Q: What surface does the binder cover? The target is a carrier domain-containing protein from the Terrabacteria group, possibly just one domain of it, and the binder is a 79-residue minibinder.

Target: MTMLGAITKLVREYVDVDDDQLTRDTDPVRDLHLNSYDLMSIIGRLESDLGIEIGERDVRRLVTLGDLDDYIRSKLAA

Starting binder: SPSWDFTLSLRRTGEDEAVLLLEDPNGRMIIFFRREGDRLFARIEVGGKTYFMEFEVPEDISLLEAAWRAFFRTLEALR

Here is the predicted structure of the unmutated complex.
């Protein structure tokens, strides 16, 4: 499973969308109407599942699922 | 251009106190943190309700880092 695949799997627990509707350019707030609580919960679950720390400053810079995918990949490569 | 269309802030309000605000058009969550040694106390106000939680935290991390970690634990606990 790719990192984007892991992200989209979690997103689909909160939003009823098909996989082909979720791309790197998808903004979970503007495009999917995820509320802030669910979005932060998704981020926290990714943190726990992958054993990484997602910093407060870094969260503020994320906009799309692609941004999140890129960030996670950079943390795992470190 | 700005990030996501909601407010997320975490600020120190005292030597051992911090406040986290998460707000969007549908509502807000405010968490008041106070650290005492290796414990972090949280009062959470969300959806018209108040919750109290206590977290064990490493003494060698900053207050804001401890609060940030506790925030995710709060979301998990309230889920």
């Amino acid at each position: 499973m790719t990192m984007l695949g892991a992200i989209t799997k979690l997103v689909r627990e909160y939003v009823d969308v098909d996989d082909d509707q979720l791309t790197r350019d998808t903004d979970p707030v503007r495009d999917l109407h995820l509320n802030s609580y669910d979005l932060m919960s998704i981020i926290g679950r990714l943190e726990s599942d992958l054993g990484i720390e997602i910093g407060e400053r870094d969260v503020r810079r994320l906009v799309t699922l692609g941004d999140l995918d890129d960030y996670i990949r950079s943390k795992l490569a470190a | 251009s700005p990030s996501w269309d909601f407010t997320l802030s975490l600020r120190r309000t005292g030597e051992d106190e911090a406040v986290l605000l998460l707000e969007d058009p549908n509502g807000r969550m405010i968490i008041f943190f106070r650290r005492e040694g290796d414990r972090l106390f949280a009062r959470i106000e969300v959806g018209g309700k108040t919750y109290f939680m206590e977290f064990e935290v490493p003494e060698d991390i900053s207050l804001l880092e401890a609060a940030w970690r506790a925030f995710f634990r709060t979301l998990e606990a309230l889920r």

A: It covers a largely helical face, running from the target's Ser36 and Tyr37 past Met40 to Glu47, along with a neighboring stretch from Glu53 to Val63. Hydrophobic side chains lie there among charged ones. All structures and effects on binding described here are computed, not measured. Each design is compared with the baseline, the best design so far, which is initially the starting binder.

Q: What does D24H do, in the binder's second strand?

A: Predicted binding is much weaker. Asp24 packs against the target's Ser36 and hydrogen bonds to its side chain and backbone. With histidine, no reliable pose emerges. A bulkier ring probably cannot stand in for a compact carboxylate here.

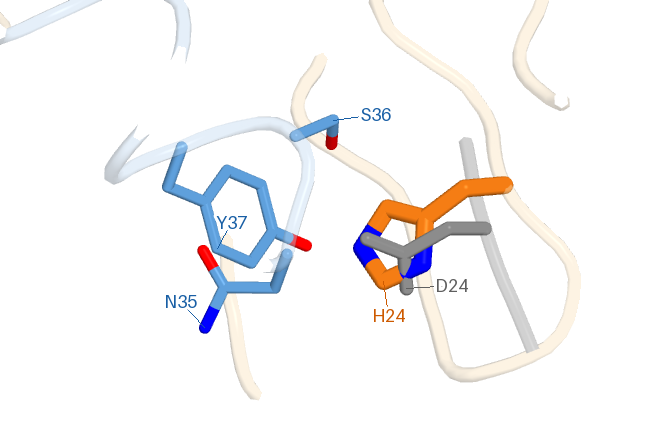
D24H near the target's Asn35, Ser36 and Tyr37, with the old side chain gray, the new one orange and target residues blue. In every panel, a dashed line is a polar contact in that particular model; the description keeps to bonds found in a majority of the models.

Q: And D24H+F72I, adding a substitution in the binder's helix?

A: Again, predicted binding is far weaker. Phe72 normally rests on the target's Ile43, Gly44 and Glu47, but this complex is too uncertain to show what isoleucine does. D24H alone has a similar effect, so F72I cannot be judged.

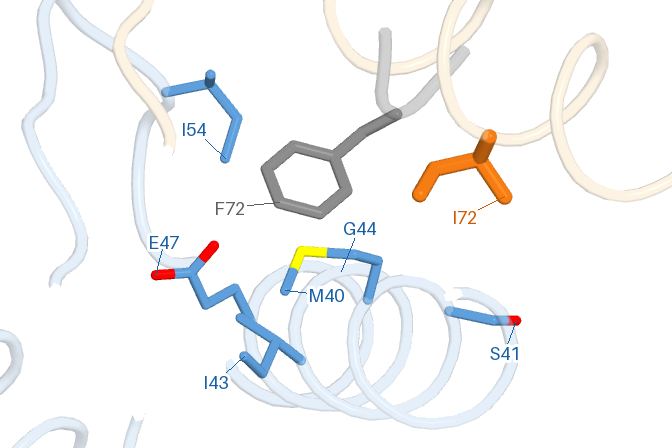
F72I with target residues including Ile43, Gly44 and Glu47.

Q: How does F6L+L22I fare?

A: It weakens predicted binding. The binder's loop residue Phe6 spans the target's Val29, Ser36, Leu39 and Met40, whereas leucine reaches only Ser36. In the second strand, Ile22 keeps Leu22's packing on Ser36 and Met40. The lost aromatic coverage is the likelier cause, though the substitutions are not separated.

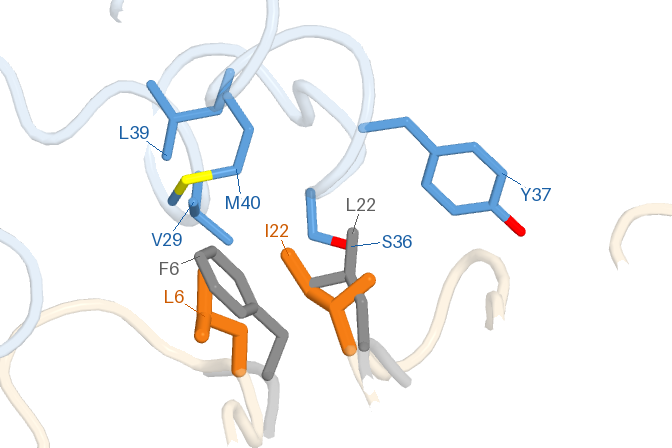
F6L+L22I with the target's Val29, Ser36, Tyr37, Leu39 and Met40.

Q: What about F71Y, in the helix?

A: Predicted binding becomes much weaker. Phe71 packs on the target's Met40, and tyrosine leaves the binder without a dependable pose. The only addition is a hydroxyl, which may be crowded or lack a polar partner in these greasy surroundings.

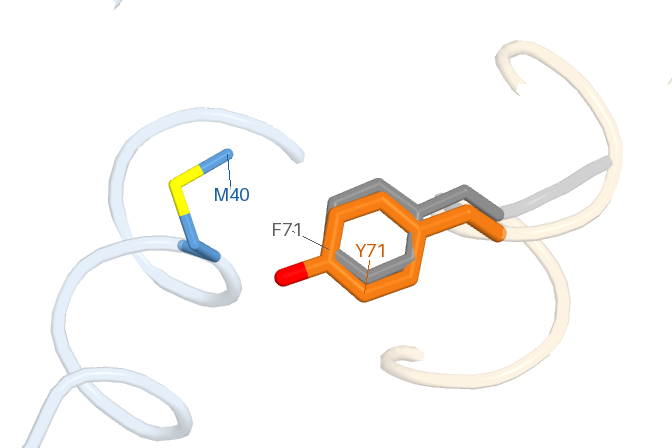
F71Y beside the target's Met40.

Q: What happens with D5V, in the N-terminal loop?

A: The prediction is weaker binding. Valine packs on the target's Val29, which Asp5 only grazes, but the binder's Trp4 loses its hydrogen bond to the backbone of target Val63. The new contact may come at the cost of its neighbor's placement.

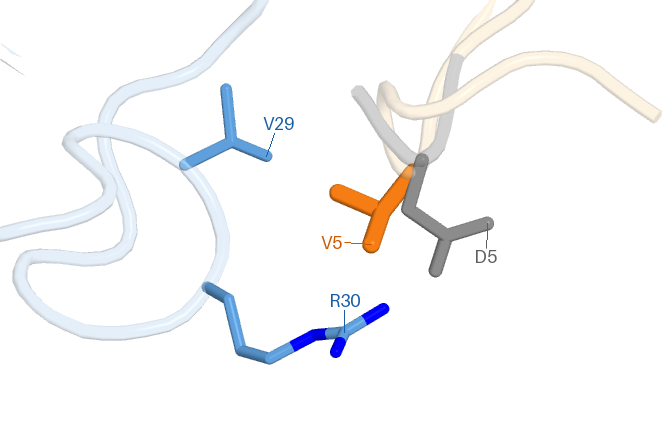
D5V near the target's Val29 and Arg30.

Q: How does L8I+F71A compare?

A: It gives far weaker predicted binding, with no trustworthy pose. Leu8, in the binder's first strand, makes a backbone hydrogen bond to the target's Arg60, while Phe71 covers Met40. Alanine could leave a cavity and isoleucine could disturb the strand's packing, but neither can be singled out.

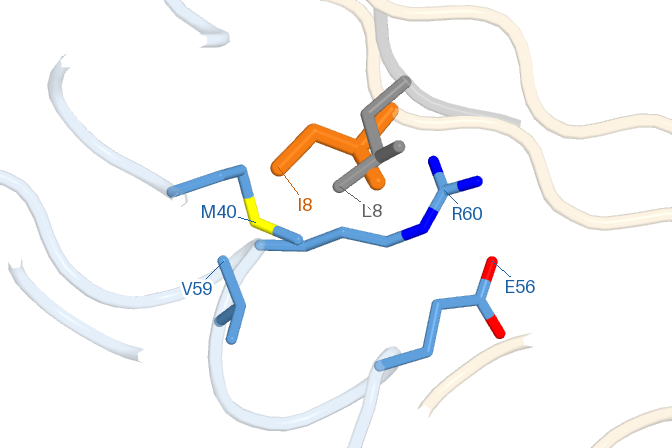
L8I with the target's Met40, Glu56, Val59 and Arg60.

Q: What does D24N do?

A: Predicted binding is much weaker. The model cannot place the binder with confidence, so Asp24's hydrogen bonds to the target's Ser36 have no clear replacement. Asparagine is nearly the same size as aspartate, so bulk cannot explain both this and histidine. The site probably needs the carboxylate's charge and hydrogen-bond acceptors.

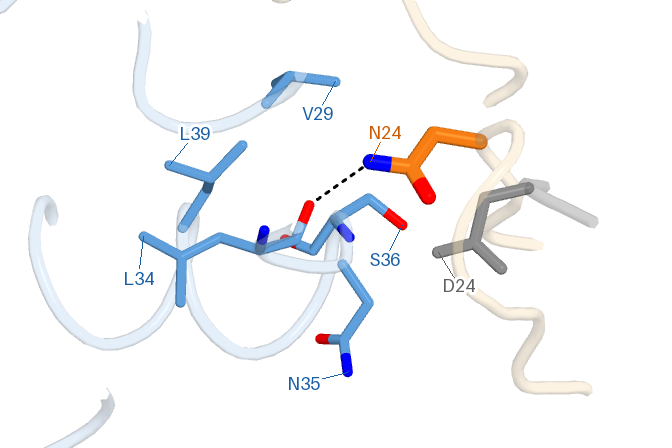
D24N with target residues including Asn35, Ser36 and Leu39.

Q: And W4Y+L8V?

A: Binding is predicted to be weaker. The binder's Trp4 packs on the target's Pro28, Val29, Leu39, Met40, Ile43, Leu62 and Val63. Tyrosine touches only Val63 and loses the hydrogen bond to its backbone. Val8 keeps the backbone bond to Arg60, and binder Leu10 gains one to Glu56. That points toward the missing indole, without isolating it.

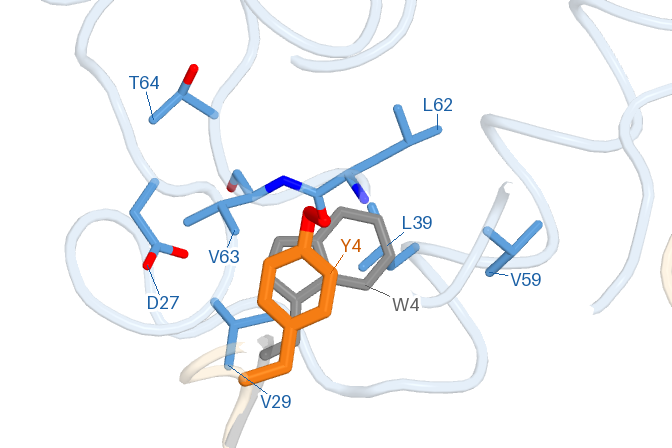
W4Y with target residues including Val29, Leu39, Leu62 and Val63.

Q: What comes of I61R, in the loop before the helix?

A: Predicted binding is stronger, and this design becomes the baseline. Ile61 has no lasting target contact, while arginine brushes the target's Glu53. The binder's Arg69 trades its salt bridge with Glu53 for one with Glu47, packs on Glu53 and hydrogen bonds to the backbone of Ile54. Binder Glu65 also no longer sits near the like-charged Glu53. Extra positive charge seems to suit this acidic edge, perhaps partly by reorganizing its neighbors.

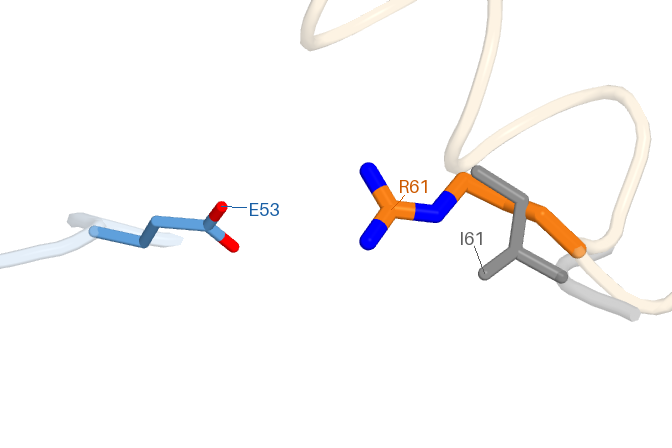
I61R near the target's Glu53.

Q: With Arg61 carried forward, what does F6I do?

A: It makes predicted binding much weaker. Like leucine earlier, isoleucine retains Ser36 but gives up the target's Val29, Leu39 and Met40. This time the substitution stands alone, and it suggests that the patch needs the reach of a broad ring as well as hydrophobicity.

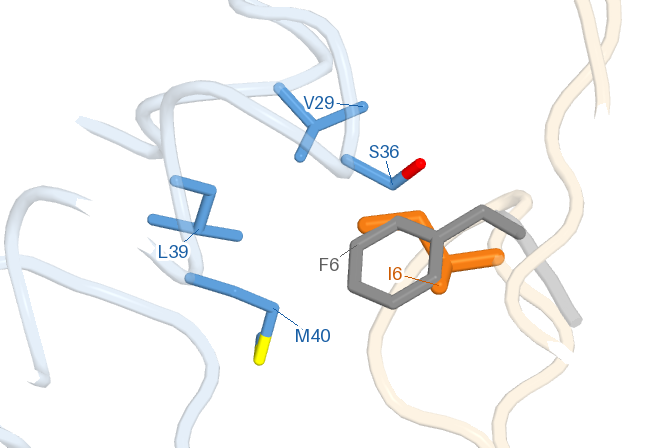
F6I with the target's Val29, Ser36, Leu39 and Met40.

Q: What about R28W, in the third strand?

A: Weaker binding is predicted. Arg28 makes a backbone hydrogen bond to the target's Tyr37, while tryptophan holds no consistent contact. Since that bond uses the main chain, the new side chain may act indirectly, by shifting the strand.

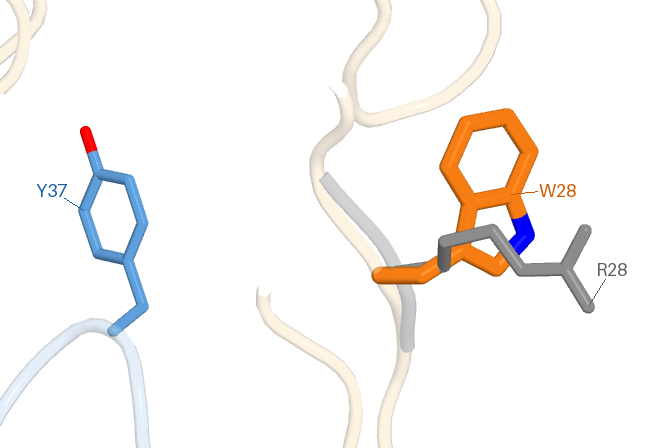
R28W beside the target's Tyr37.

Q: How does R61S fare?

A: Predicted binding weakens. Arginine's light contact with the target's Glu53 disappears with the short, neutral serine. Polarity alone is apparently not enough, which fits a role for charge and reach.

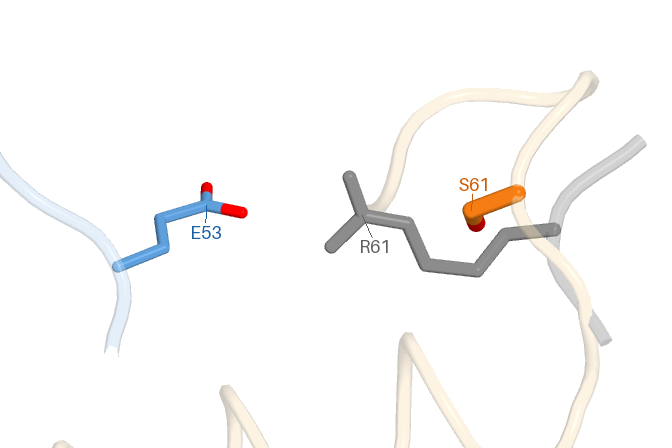
R61S near the target's Glu53.

Q: And L22F+N26A?

A: Predicted binding is far weaker. Phe22 touches the same target residues as Leu22 does in the baseline, Ser36, Tyr37 and Met40, while the loop's Ala26 drops a faint contact with Asn35. Some packing appears along the binder's helix, but its Trp4 loses Met40, Phe6 loses Leu39 and Arg69 stops packing on Glu53. The larger ring may crowd the interface, though N26A could also contribute.

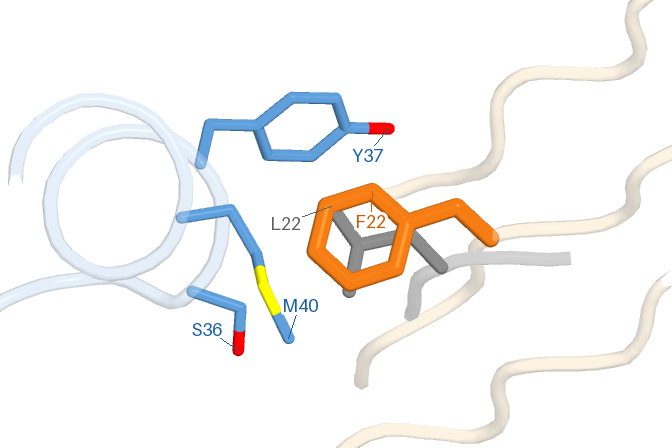
L22F with the target's Ser36, Tyr37 and Met40.

Q: What is the effect of P2N+F72L?

A: This pair strengthens predicted binding and joins Arg61 in the new baseline. Near the binder's N-terminus, Asn2 hydrogen bonds to the backbone of the target's Arg60, where proline had no stable contact. Leu72 keeps Gly44 and exchanges Phe72's contact with Ile43 for Met40. The binder's Glu76 gains packing on Arg45, while Leu22 leaves Met40. The new hydrogen bond, the repacked helix or both could be responsible.

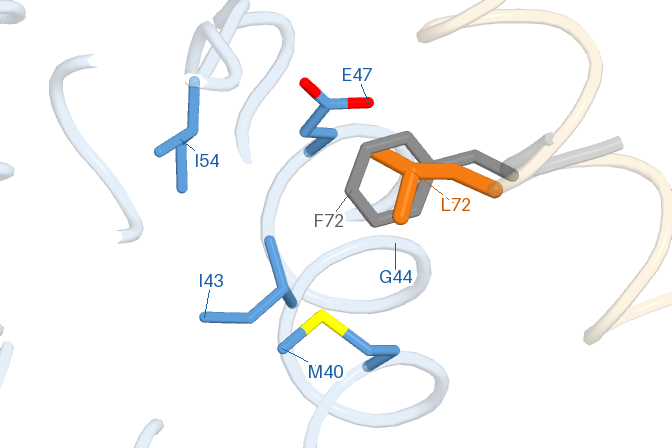
F72L with target residues including Met40, Ile43 and Gly44.

Q: What if R61I restores the original residue on this baseline?

A: Predicted binding turns much weaker. In this baseline Arg61 forms a salt bridge with the target's Glu53, which isoleucine cannot make. The binder's Arg69 also loses its bridge to Glu47 and its packing on Glu53, although Phe6 picks up Val29. Along with the serine result, this suggests that Arg61 supports a wider network of charges.

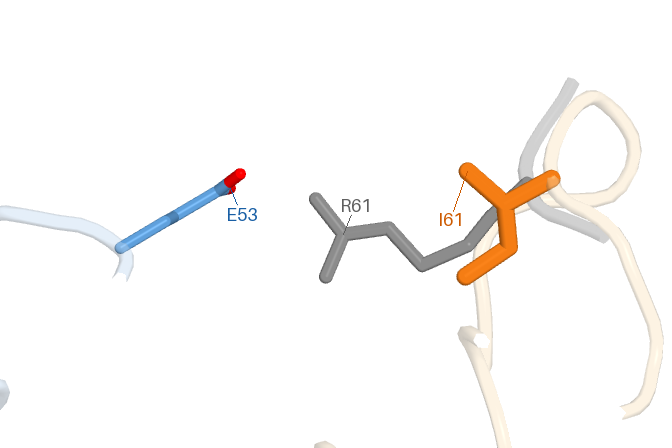
R61I near the target's Glu53.

Q: What does F71M do?

A: It leaves predicted binding weaker. Methionine still packs on the target's Met40, and the binder's Leu72 even gains Ile43, so the contacts do not explain the decline. A rigid, nonpolar ring may fill this space better than either a flexible chain or tyrosine.

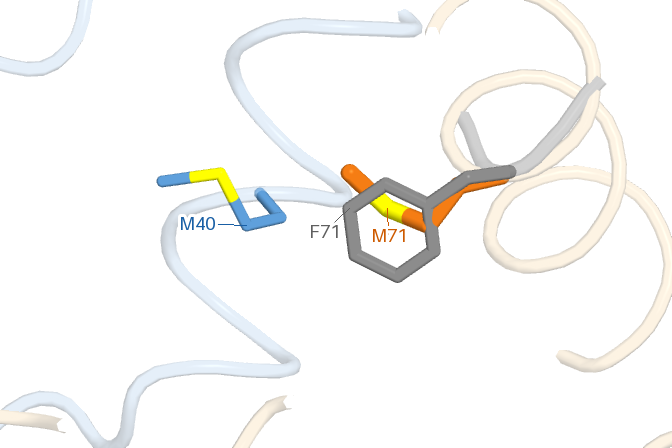
F71M beside the target's Met40.

Q: How about D5P+K49R?

A: Predicted binding is about the same, so the baseline stays. Proline packs on the target's Val29, which Asp5 hardly reaches, and binder Ser3 gains a backbone hydrogen bond to Arg30. Position 49, in the fifth strand, has no persistent target contact with either side chain. As with D5V, added packing on Val29 brings no net gain.

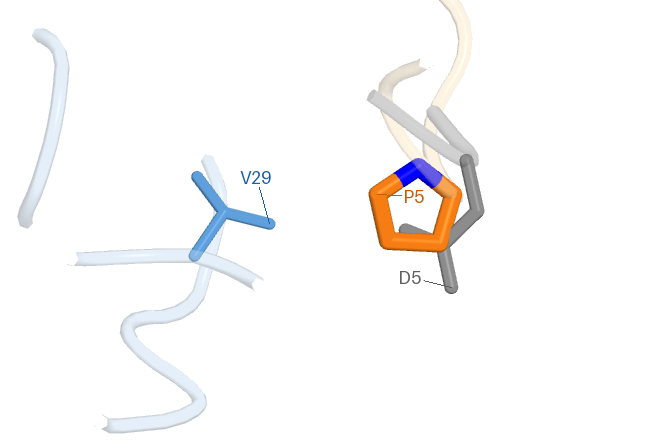
D5P beside the target's Val29.

Q: And K49R+F52E, both in the fifth strand?

A: Here predicted binding is weaker. Neither position holds a target contact before or after, and the binder's Val46 gains packing on Tyr37, so the interface offers no clear explanation. K49R also appears in the preceding, neutral design, which casts suspicion on F52E, perhaps through the binder's own fold.

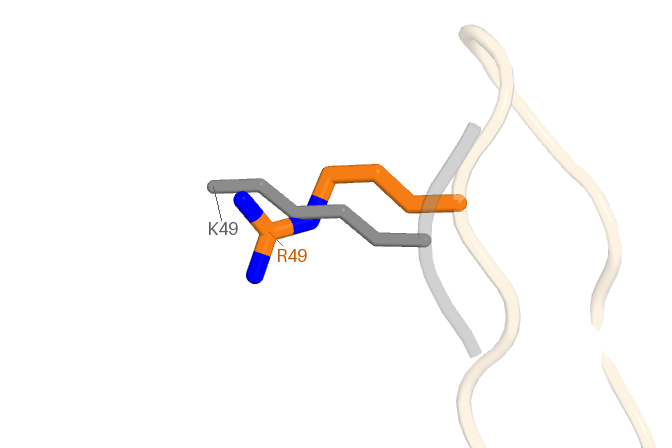
K49R, with no target residue close enough to be drawn.

Q: Which design is best overall?

A: The one carrying P2N+I61R+F72L. Its predicted binding is much stronger than the starting binder's, and its interface is modelled with confidence.

Final binder: SNSWDFTLSLRRTGEDEAVLLLEDPNGRMIIFFRREGDRLFARIEVGGKTYFMEFEVPEDRSLLEAAWRAFLRTLEALR

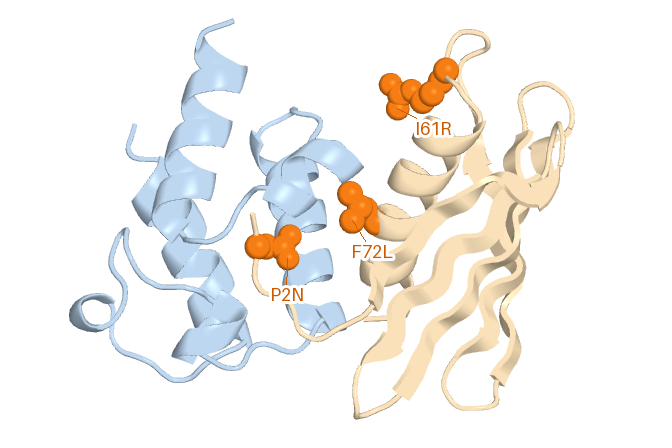
The whole final complex, with the target pale blue, the binder pale orange and side chains that differ from the start as orange spheres.

Q: What does this target want from a binder?

A: The predictions favor a hydrophobic center around the target's Leu39 and Met40, covered by the binder's Trp4, Phe6 and Phe71, with leucines at 8, 72 and 75. Phenylalanine is preferred at 6 and 71, and probably tryptophan at 4. The binder's Trp68 covers the target's Gly55, Glu56 and Val59, though no substitution tests it.

Around that center, the models favor aspartate at binder position 24 for the target's Ser36, and arginine at 61, alongside Arg69, for the acidic Glu47 and Glu53. Leu22 and Arg28 are worth keeping near the target's Tyr37. Asn2 adds a hydrogen bond to the backbone of Arg60, but its benefit is seen only together with Leu72.

The predictions argue against replacing Asp24 even with asparagine, shrinking Phe6 to an aliphatic side chain, adding a hydroxyl or a flexible chain at 71, and removing the positive charge at 61. They also counsel caution with extra bulk at 22 or 28, and with a charge in place of Phe52.